Fitting a helical minibinder to ciliary neurotrophic factor

A helical protein surface that mixes oily side chains with charged ones poses an awkward chemical problem. A partner has to cover the nonpolar parts, and wherever it displaces water from a polar group, it needs to offer something in return. Here that surface belonged to ciliary neurotrophic factor from Elapinae snakes, and the partner was a minibinder of 88 residues.

The target sequence, possibly one domain of the protein: LYNGHKHLGIQQVSISYCQLEFCDMERCFNQIRAGLQTYSSYLSHIHQILTDYADHVHLIQKDISSLYHNIQQQMEESLLTIVEYPPAESEPTFVGVHRKIGSYLVLDKLQLFMKGIFQALSHCTKQRESMENSH

The starting binder: EEEEEIEELEEEWDELDEKYKAFMAAISDVLERKDDDDDDDEEIDEVIEVLFMHYVSRFKLLRSFLIILSNRLSRREEEREEREEEEE

The predicted pose of the binder on its target:
Amino acid sequence: LYNGHKHLGIQQVSISYCQLEFCDMERCFNQIRAGLQTYSSYLSHIHQILTDYADHVHLIQKDISSLYHNIQQQMEESLLTIVEYPPAESEPTFVGVHRKIGSYLVLDKLQLFMKGIFQALSHCTKQRESMENSH
Amino acid sequence: EEEEEIEELEEEWDELDEKYKAFMAAISDVLERKDDDDDDDEEIDEVIEVLFMHYVSRFKLLRSFLIILSNRLSRREEEREEREEEEE
């Protein structure tokens, strides 16, 4: 059993601005967009390794791209500044070695990231409602 | 109202979380036995397929939530602009 989940080079994406007591929507959405790009890059590696699952990987990549675009549109409609964070440059260390187990670990980390996105949207939405109700 | 829509999405998300946790607990023994590079194992293939299908459901809920948020922000912009016009 690998303690080496942390040794596979799969980085946890930070969305700390979404977790502030007073949510910073601009920085929060930019962090989410950066994380979506990081996981899209990880999925491209899985696509090359797990050729039997190419259609599944492609569908998830389309979903990530759609979410990325929707968030960008929301930012533009709200006049928020779009910032391009540099992509994560570290490649996962499982490239070419830990084929199916490494793919499972990426998918598990993606699930944790998606849970973080959902909690961030819920937190930021409820906080804005609370502040506006004081009028 | 929109609060009910958000609560429904949160309930659906929690159901997916419970299903995911139950699935992972049920297969934890399989995953522990497969930490050596065994790419031909059908049991791991089945795990990977279930994970992929699970993510389709999660993305649908995230997109629904983003749509609700977009509608809320647009409505509040209109209300803020009306207040500013009335103050002039």

Every structure and outcome below was computed rather than measured, so the effects on binding are at best informed estimates.

In the starting model, the binder met the target with two helices and the loop between them. The first helix lay along the target's Tyr104, Lys115 and Phe118, while the second ran from the target's Tyr53, past Ile60 and Met114, to Glu132. A script made each candidate by changing the incumbent, the best design up to that point.

Under the first candidate's changes, tryptophan in place of Glu49 and histidine in place of Arg63, predicted binding was essentially unaffected. Both sites were on the binder's second helix. The tryptophan leaned on the target's Tyr53, which the glutamate had only grazed, but binder Asp45 lost its hydrogen bond to that tyrosine. The histidine, like the arginine, hardly reached the target. Neither change was kept.

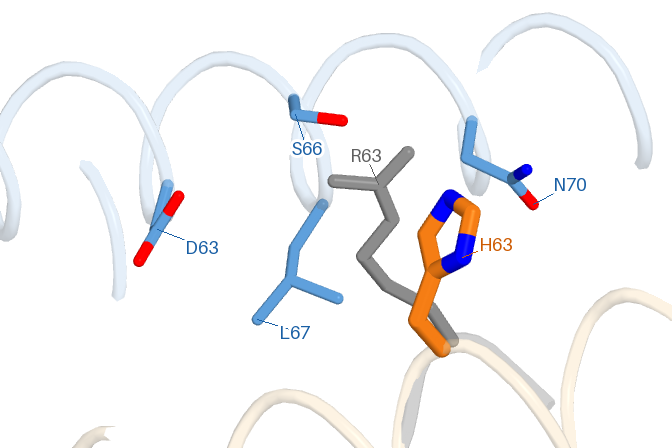
Histidine in place of Arg63 near the target's Asp63, Ser66, Leu67 and Asn70, with the old side chain gray, the new one orange and target residues blue. Each close-up shows one of several predicted models, with close polar atoms joined by dashes; the text goes by what most predictions agree on, which may be fewer bonds.

A change was made to the binder's first helix: threonine in place of Glu10. The predicted outcome was no real difference, and the glutamate stayed. It had rested on the target's Phe118, hydrogen-bonded to Ser122 and formed a salt bridge with Lys126. Threonine kept only a faint touch on Phe118, suggesting that those polar links were dispensable.

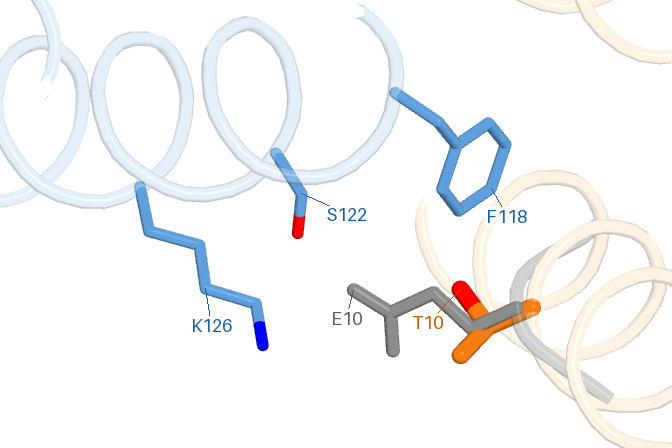
Threonine in place of Glu10, with the target's Phe118, Ser122 and Lys126.

Next came lysine in place of Leu62 with methionine in place of Arg76, both on the second helix. The pair hurt predicted binding badly and was dropped. The leucine had nestled against the target's Met114, Ile117 and Phe118, and the arginine had formed salt bridges with Glu129 and Glu132. The candidate could not be placed reliably on the target. Burying a charge among oily residues was a plausible cause, though the lost salt bridges may have contributed.

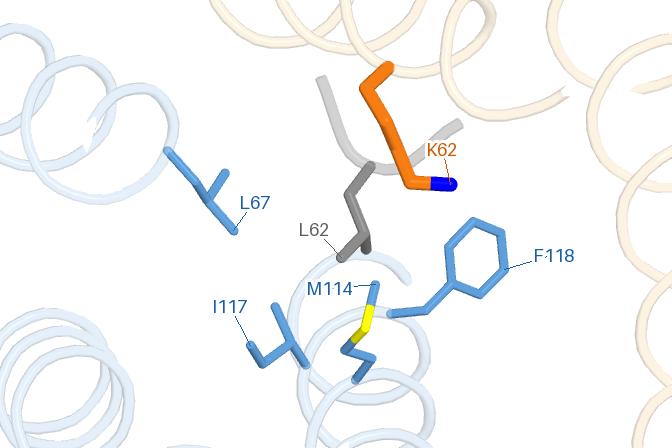
Lysine in place of Leu62, laid onto the earlier design's pose beside the target's Met114, Ile117 and Phe118.

Computed affinity with isoleucine in place of Leu73 stood about level with the incumbent's. Near the far end of the second helix, the leucine had lain against the target's Gln74, whereas isoleucine just brushed Ser78. That contact apparently mattered little, and the incumbent stayed.

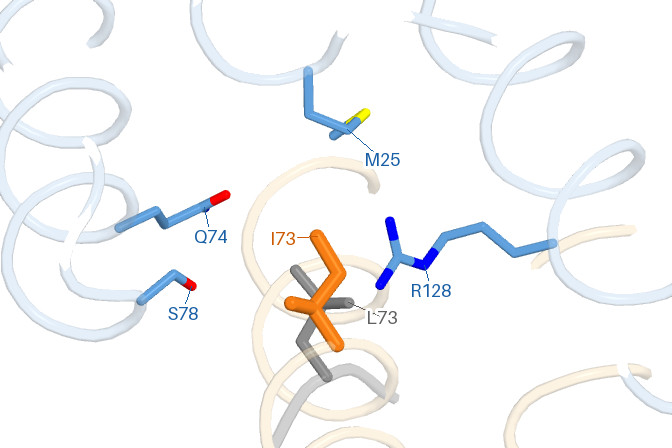
Isoleucine in place of Leu73, near the target's Gln74 and Ser78.

Per the model, binding with isoleucine in place of Leu69, one turn back, moved neither up nor down. Both isomers rested on the target's Thr125, which seemed indifferent to where the side chain branched. The leucine was retained.

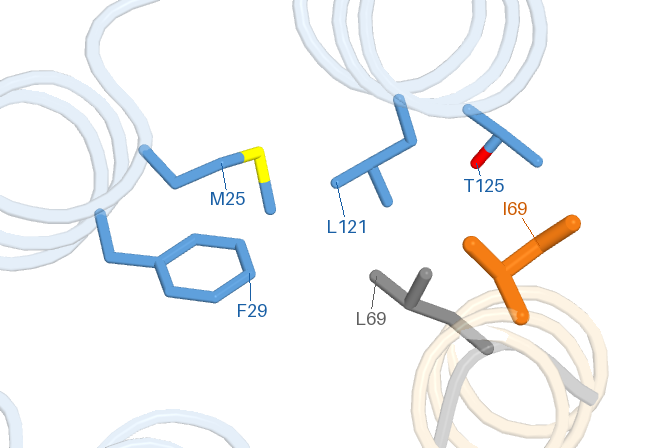
Isoleucine in place of Leu69, near the target's Leu121 and Thr125.

With valine in place of Leu9 and isoleucine in place of Leu51, expected binding was much the same. On the first helix, valine preserved the contact with the target's Phe118. On the second, isoleucine kept the target's Tyr104 and also reached Leu107. These modest nonpolar swaps seemed tolerable, but neither was adopted.

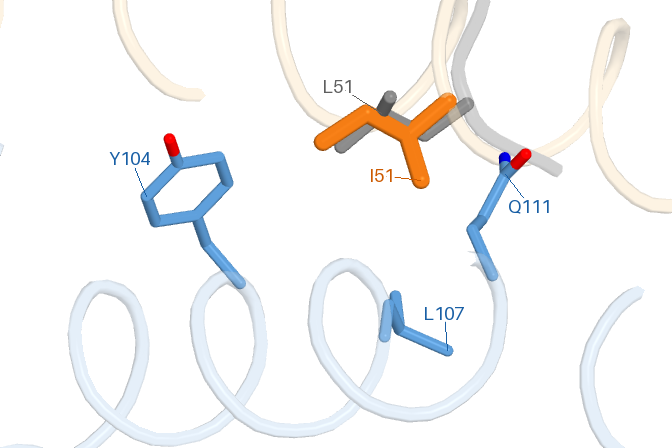
Isoleucine in place of Leu51, with the target's Tyr104, Leu107 and Gln111.

The next candidate carried aspartate in place of Glu10 and arginine in place of Tyr55. The result was a steep predicted decline, with no trustworthy placement on the target, and it was discarded. The tyrosine, on the second helix, had lain among the target's Ile60, Leu107, Leu110 and Met114 and hydrogen-bonded to the backbone of Leu107. Since the binder had already tolerated losing Glu10, a charge in this greasy hollow was the likelier culprit, although it was never tested alone.

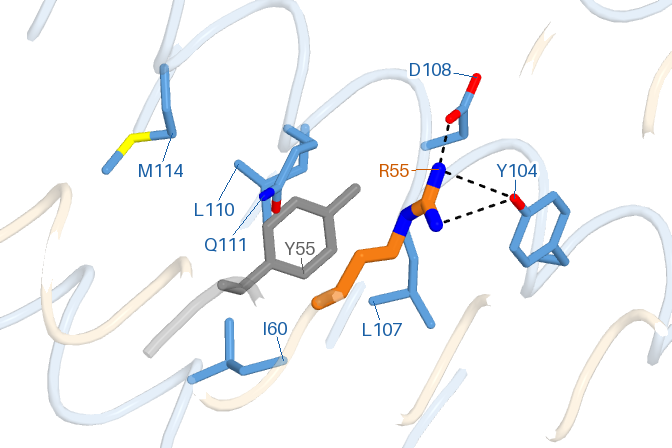
Arginine in place of Tyr55, among the target's Ile60, Leu107, Leu110 and Met114.

Consider lysine in place of Glu49. It left predicted binding about where it was. The lysine lay against the target's Tyr53, and binder Val47 picked up the target's Tyr104, while binder Leu62 slipped from Ile117. Tolerance of either charge suggested an exposed position at the rim. The glutamate remained.

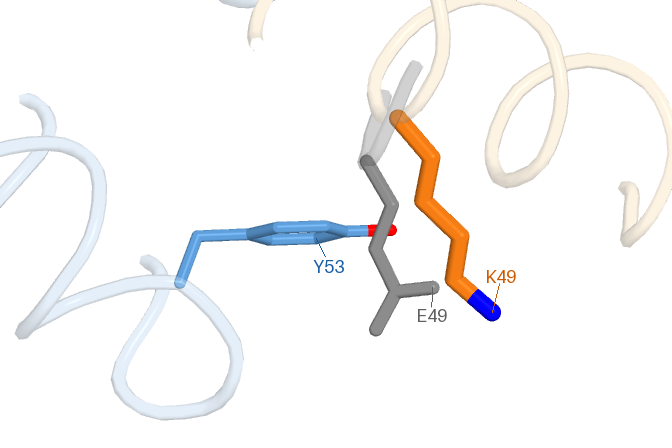
Lysine in place of Glu49, beside the target's Tyr53.

Modelled affinity after putting glutamate in place of Asp37 was on a par with the incumbent's. In the binder's loop, the aspartate had skimmed the target's His98 and Arg99, and the glutamate skimmed only His98. The same charge on a longer arm found no firm partner, and it was not kept.

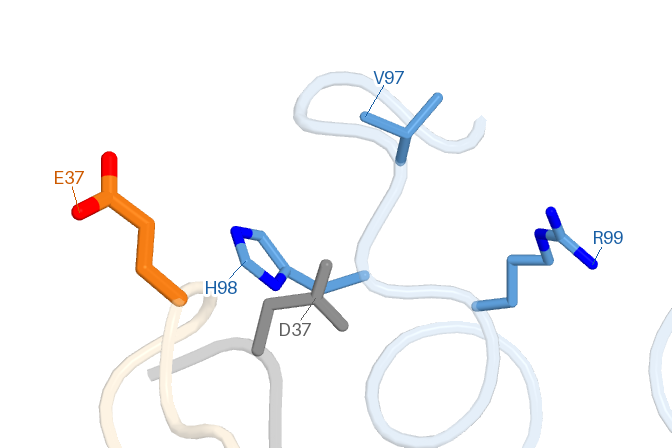
Glutamate in place of Asp37, near the target's Val97, His98 and Arg99.

According to the model, binding with arginine in place of Ser70 moved upward, and this candidate became the incumbent. On the second helix, the serine had touched and hydrogen-bonded to the target's Gln74. Arginine kept the touch without the bond. Binder Val47 also met the target's Tyr104, but it had done so in neutral candidates too, so the contacts did not really explain the gain. A long, positive side chain may have suited a polar stretch close to the target's Glu77.

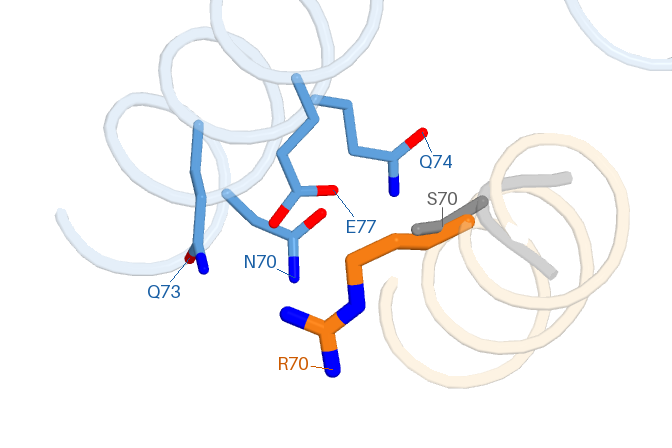
Arginine in place of Ser70, with the target's Asn70, Gln73, Gln74 and Glu77.

Under glutamate in place of Leu66, predicted binding was worse. This second-helix leucine had touched the target's Asn70, Ile71 and Leu121, and the glutamate held on to only Leu121. A new salt bridge between binder Arg63 and the target's Asp63 did not rescue it. A carboxylate probably made a poor cover for this largely nonpolar spot, and the leucine stayed.

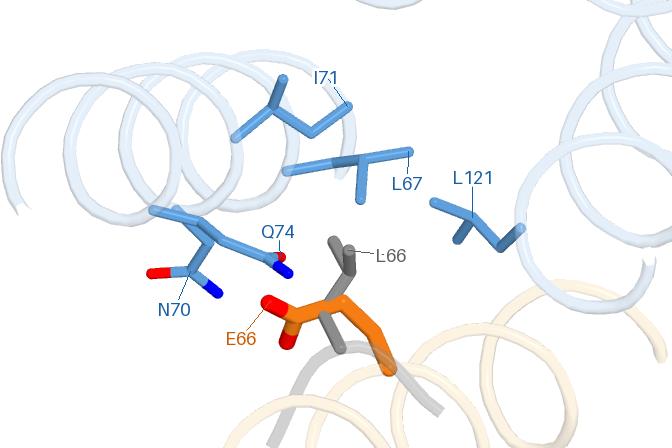
Glutamate in place of Leu66, with the target's Asn70, Ile71 and Leu121.

Another change went into the end of the second helix: lysine in place of Ser74. The computed outcome was a tie, leaving the incumbent as it was. The serine had been on the fringe of the target's Glu77, and the lysine made no lasting contact. Having an opposite charge nearby did not guarantee a salt bridge.

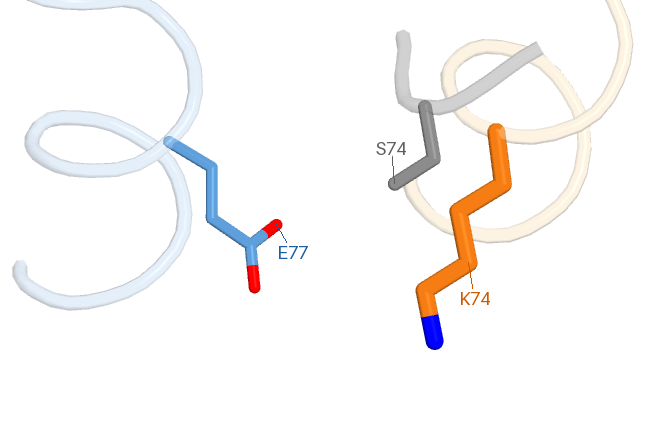
Lysine in place of Ser74, near the target's Glu77.

Then there was tryptophan in place of Leu62. It hurt predicted binding and was set aside. The ring kept the leucine's contacts with the target's Leu67, Met114, Ile117 and Phe118 and added Leu121, but binder Leu66 lost its own hold on Leu121. The extra bulk may have crowded a neighbor out of a space that leucine already filled well.

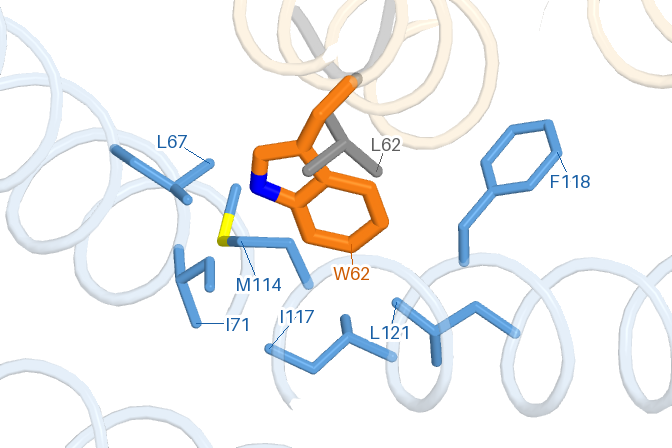
Tryptophan in place of Leu62, among the target's Leu67, Met114, Ile117, Phe118 and Leu121.

Predicted affinity with arginine in place of Lys34 stood roughly even with the incumbent's. Neither side chain at this loop position held a persistent contact with the target, so trading one positive charge for another presumably had little to act on. The lysine was kept.

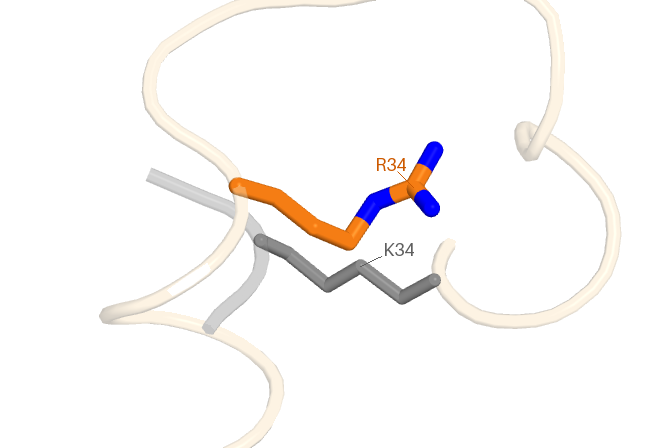
Arginine in place of Lys34, with no target residue close enough to be drawn.

In the model, binding with tyrosine in place of Glu3 and alanine in place of Leu62 moved sharply downward. No dependable arrangement of the complex emerged, and both were dropped. The glutamate, at the start of the first helix, had not engaged the target. Suspicion therefore fell mainly on the alanine, whose methyl group would leave the target's Leu67, Met114, Ile117 and Phe118 poorly covered.

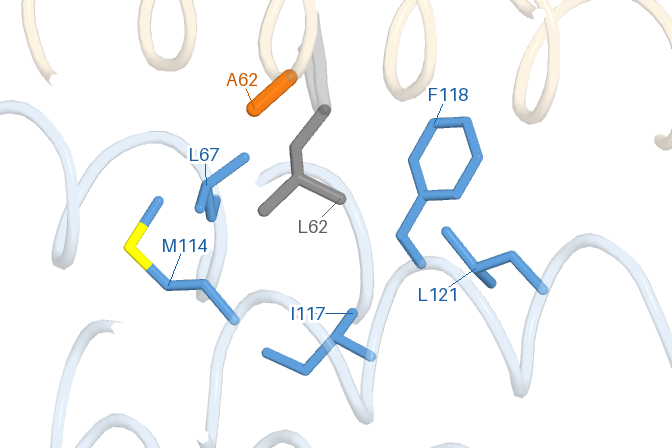
Alanine in place of Leu62, laid onto the earlier design's pose beside the target's Leu67, Met114, Ile117 and Phe118.

With leucine in place of Phe59, midway along the second helix, expected binding was weaker. The ring had lain against the target's Asp63 and Leu67. Leucine kept Asp63 and touched Ile64 and Met114, but lost Leu67. A broad, flat side chain may have spanned this surface better, and phenylalanine stayed.

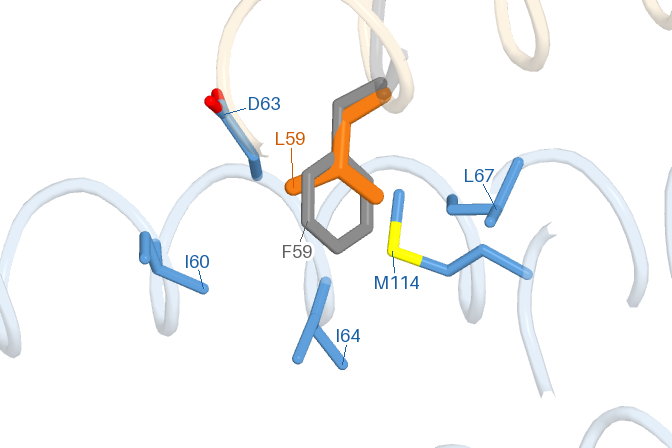
Leucine in place of Phe59, with the target's Asp63, Ile64, Leu67 and Met114.

Two changes were then made together: aspartate in place of Phe59 and lysine in place of Leu62. The outcome was a large predicted loss, with no credible bound position, and the incumbent held. Charges had replaced the side chains covering the target's Leu67, Met114 and Phe118, and the aspartate would also have faced the target's like-charged Asp63. Either change could have done the damage.

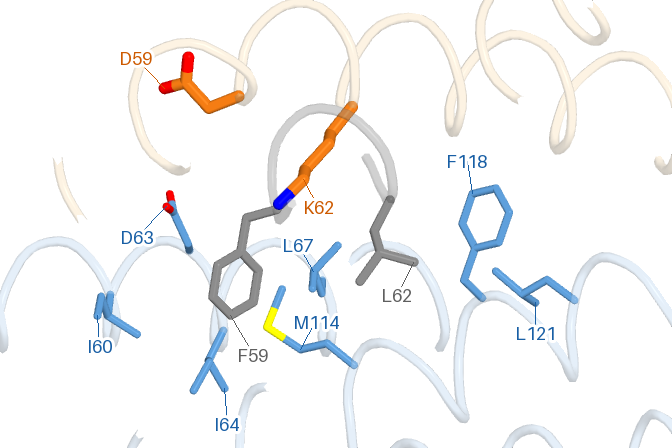
Aspartate in place of Phe59 and lysine in place of Leu62, laid onto the earlier design's pose near the target's Asp63, Leu67, Met114 and Phe118.

Take isoleucine in place of Lys21 together with lysine in place of Leu51. The pair harmed predicted binding and was not kept. On the first helix, the isoleucine removed a positive charge from beside the target's Lys115 and made no stable contact. The new lysine still touched the target's Tyr104 and Leu107 and gained a salt bridge to Asp108, but binder Asp45 and Glu49 lost contacts with the target's Tyr53. Partly burying the lysine may have cost more than the bridge repaid, though neither change was isolated.

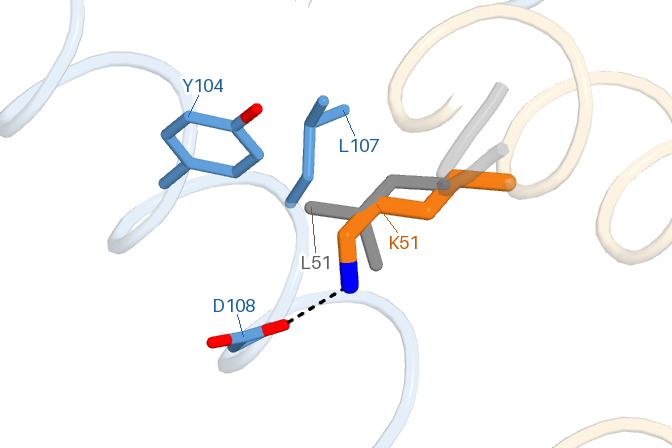
Lysine in place of Leu51, with the target's Tyr104, Leu107 and Asp108.

Computed affinity with lysine in place of Glu3 and isoleucine in place of Tyr55 stood far above the incumbent's, and both changes were carried forward. Position 3 stayed clear of the target before and after. In the incumbent, the tyrosine had touched the target's Ile60, Leu110 and Met114, and isoleucine added Leu107. Binder Val56 now reached the target's Leu59 and Ile60, and binder Leu66 reached Leu67. A compact, wholly nonpolar side chain may have let the helix settle closer, though a contribution from the lysine could not be excluded.

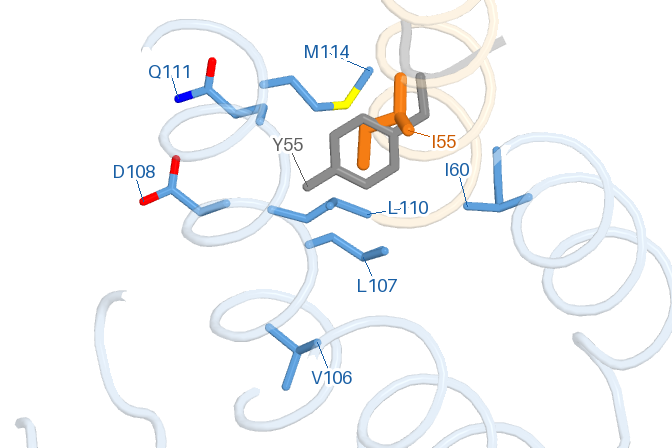
Isoleucine in place of Tyr55, among the target's Ile60, Leu107, Leu110 and Met114.

That design, carrying Lys3, Ile55 and Arg70, was the best overall, with a confidently modelled interface and predicted binding far better than the starting binder's. In its model, Arg70 hydrogen-bonded to the target's Gln73 and formed a salt bridge with Glu77.

The final binder: EEKEEIEELEEEWDELDEKYKAFMAAISDVLERKDDDDDDDEEIDEVIEVLFMHIVSRFKLLRSFLIILRNRLSRREEEREEREEEEE

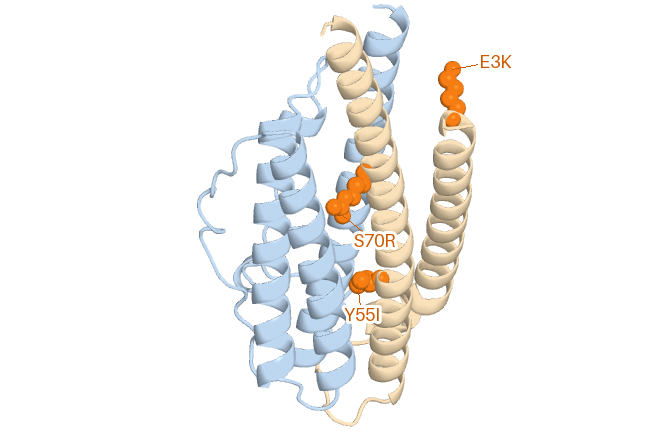
The final complex, with the target pale blue, the binder pale orange and side chains that differ from the start as orange spheres.

The predictions favored a well-fitted nonpolar stripe along the binder's second helix. That meant isoleucine at 55 against the target's Ile60, Leu107, Leu110 and Met114, phenylalanine at 59 over Leu67, and leucine at 62 against Met114, Ile117 and Phe118. Leucine at 66, facing the target's Ile71 and Leu121, and leucine or isoleucine at 51, on Tyr104, extended the stripe. Binder Trp13, Phe52 and Phe65 also lay against the target but were never varied. At the polar end, arginine was preferred to serine at binder position 70.

The predictions disfavored every candidate that put a charge into the stripe, even one that gained a salt bridge. Size mattered too: tryptophan seemed too large at 62, alanine probably too small, and leucine a poorer fit than phenylalanine at 59. The swaps tried around the rim, at binder positions 34, 37, 49, 63, 73 and 74, made little predicted difference.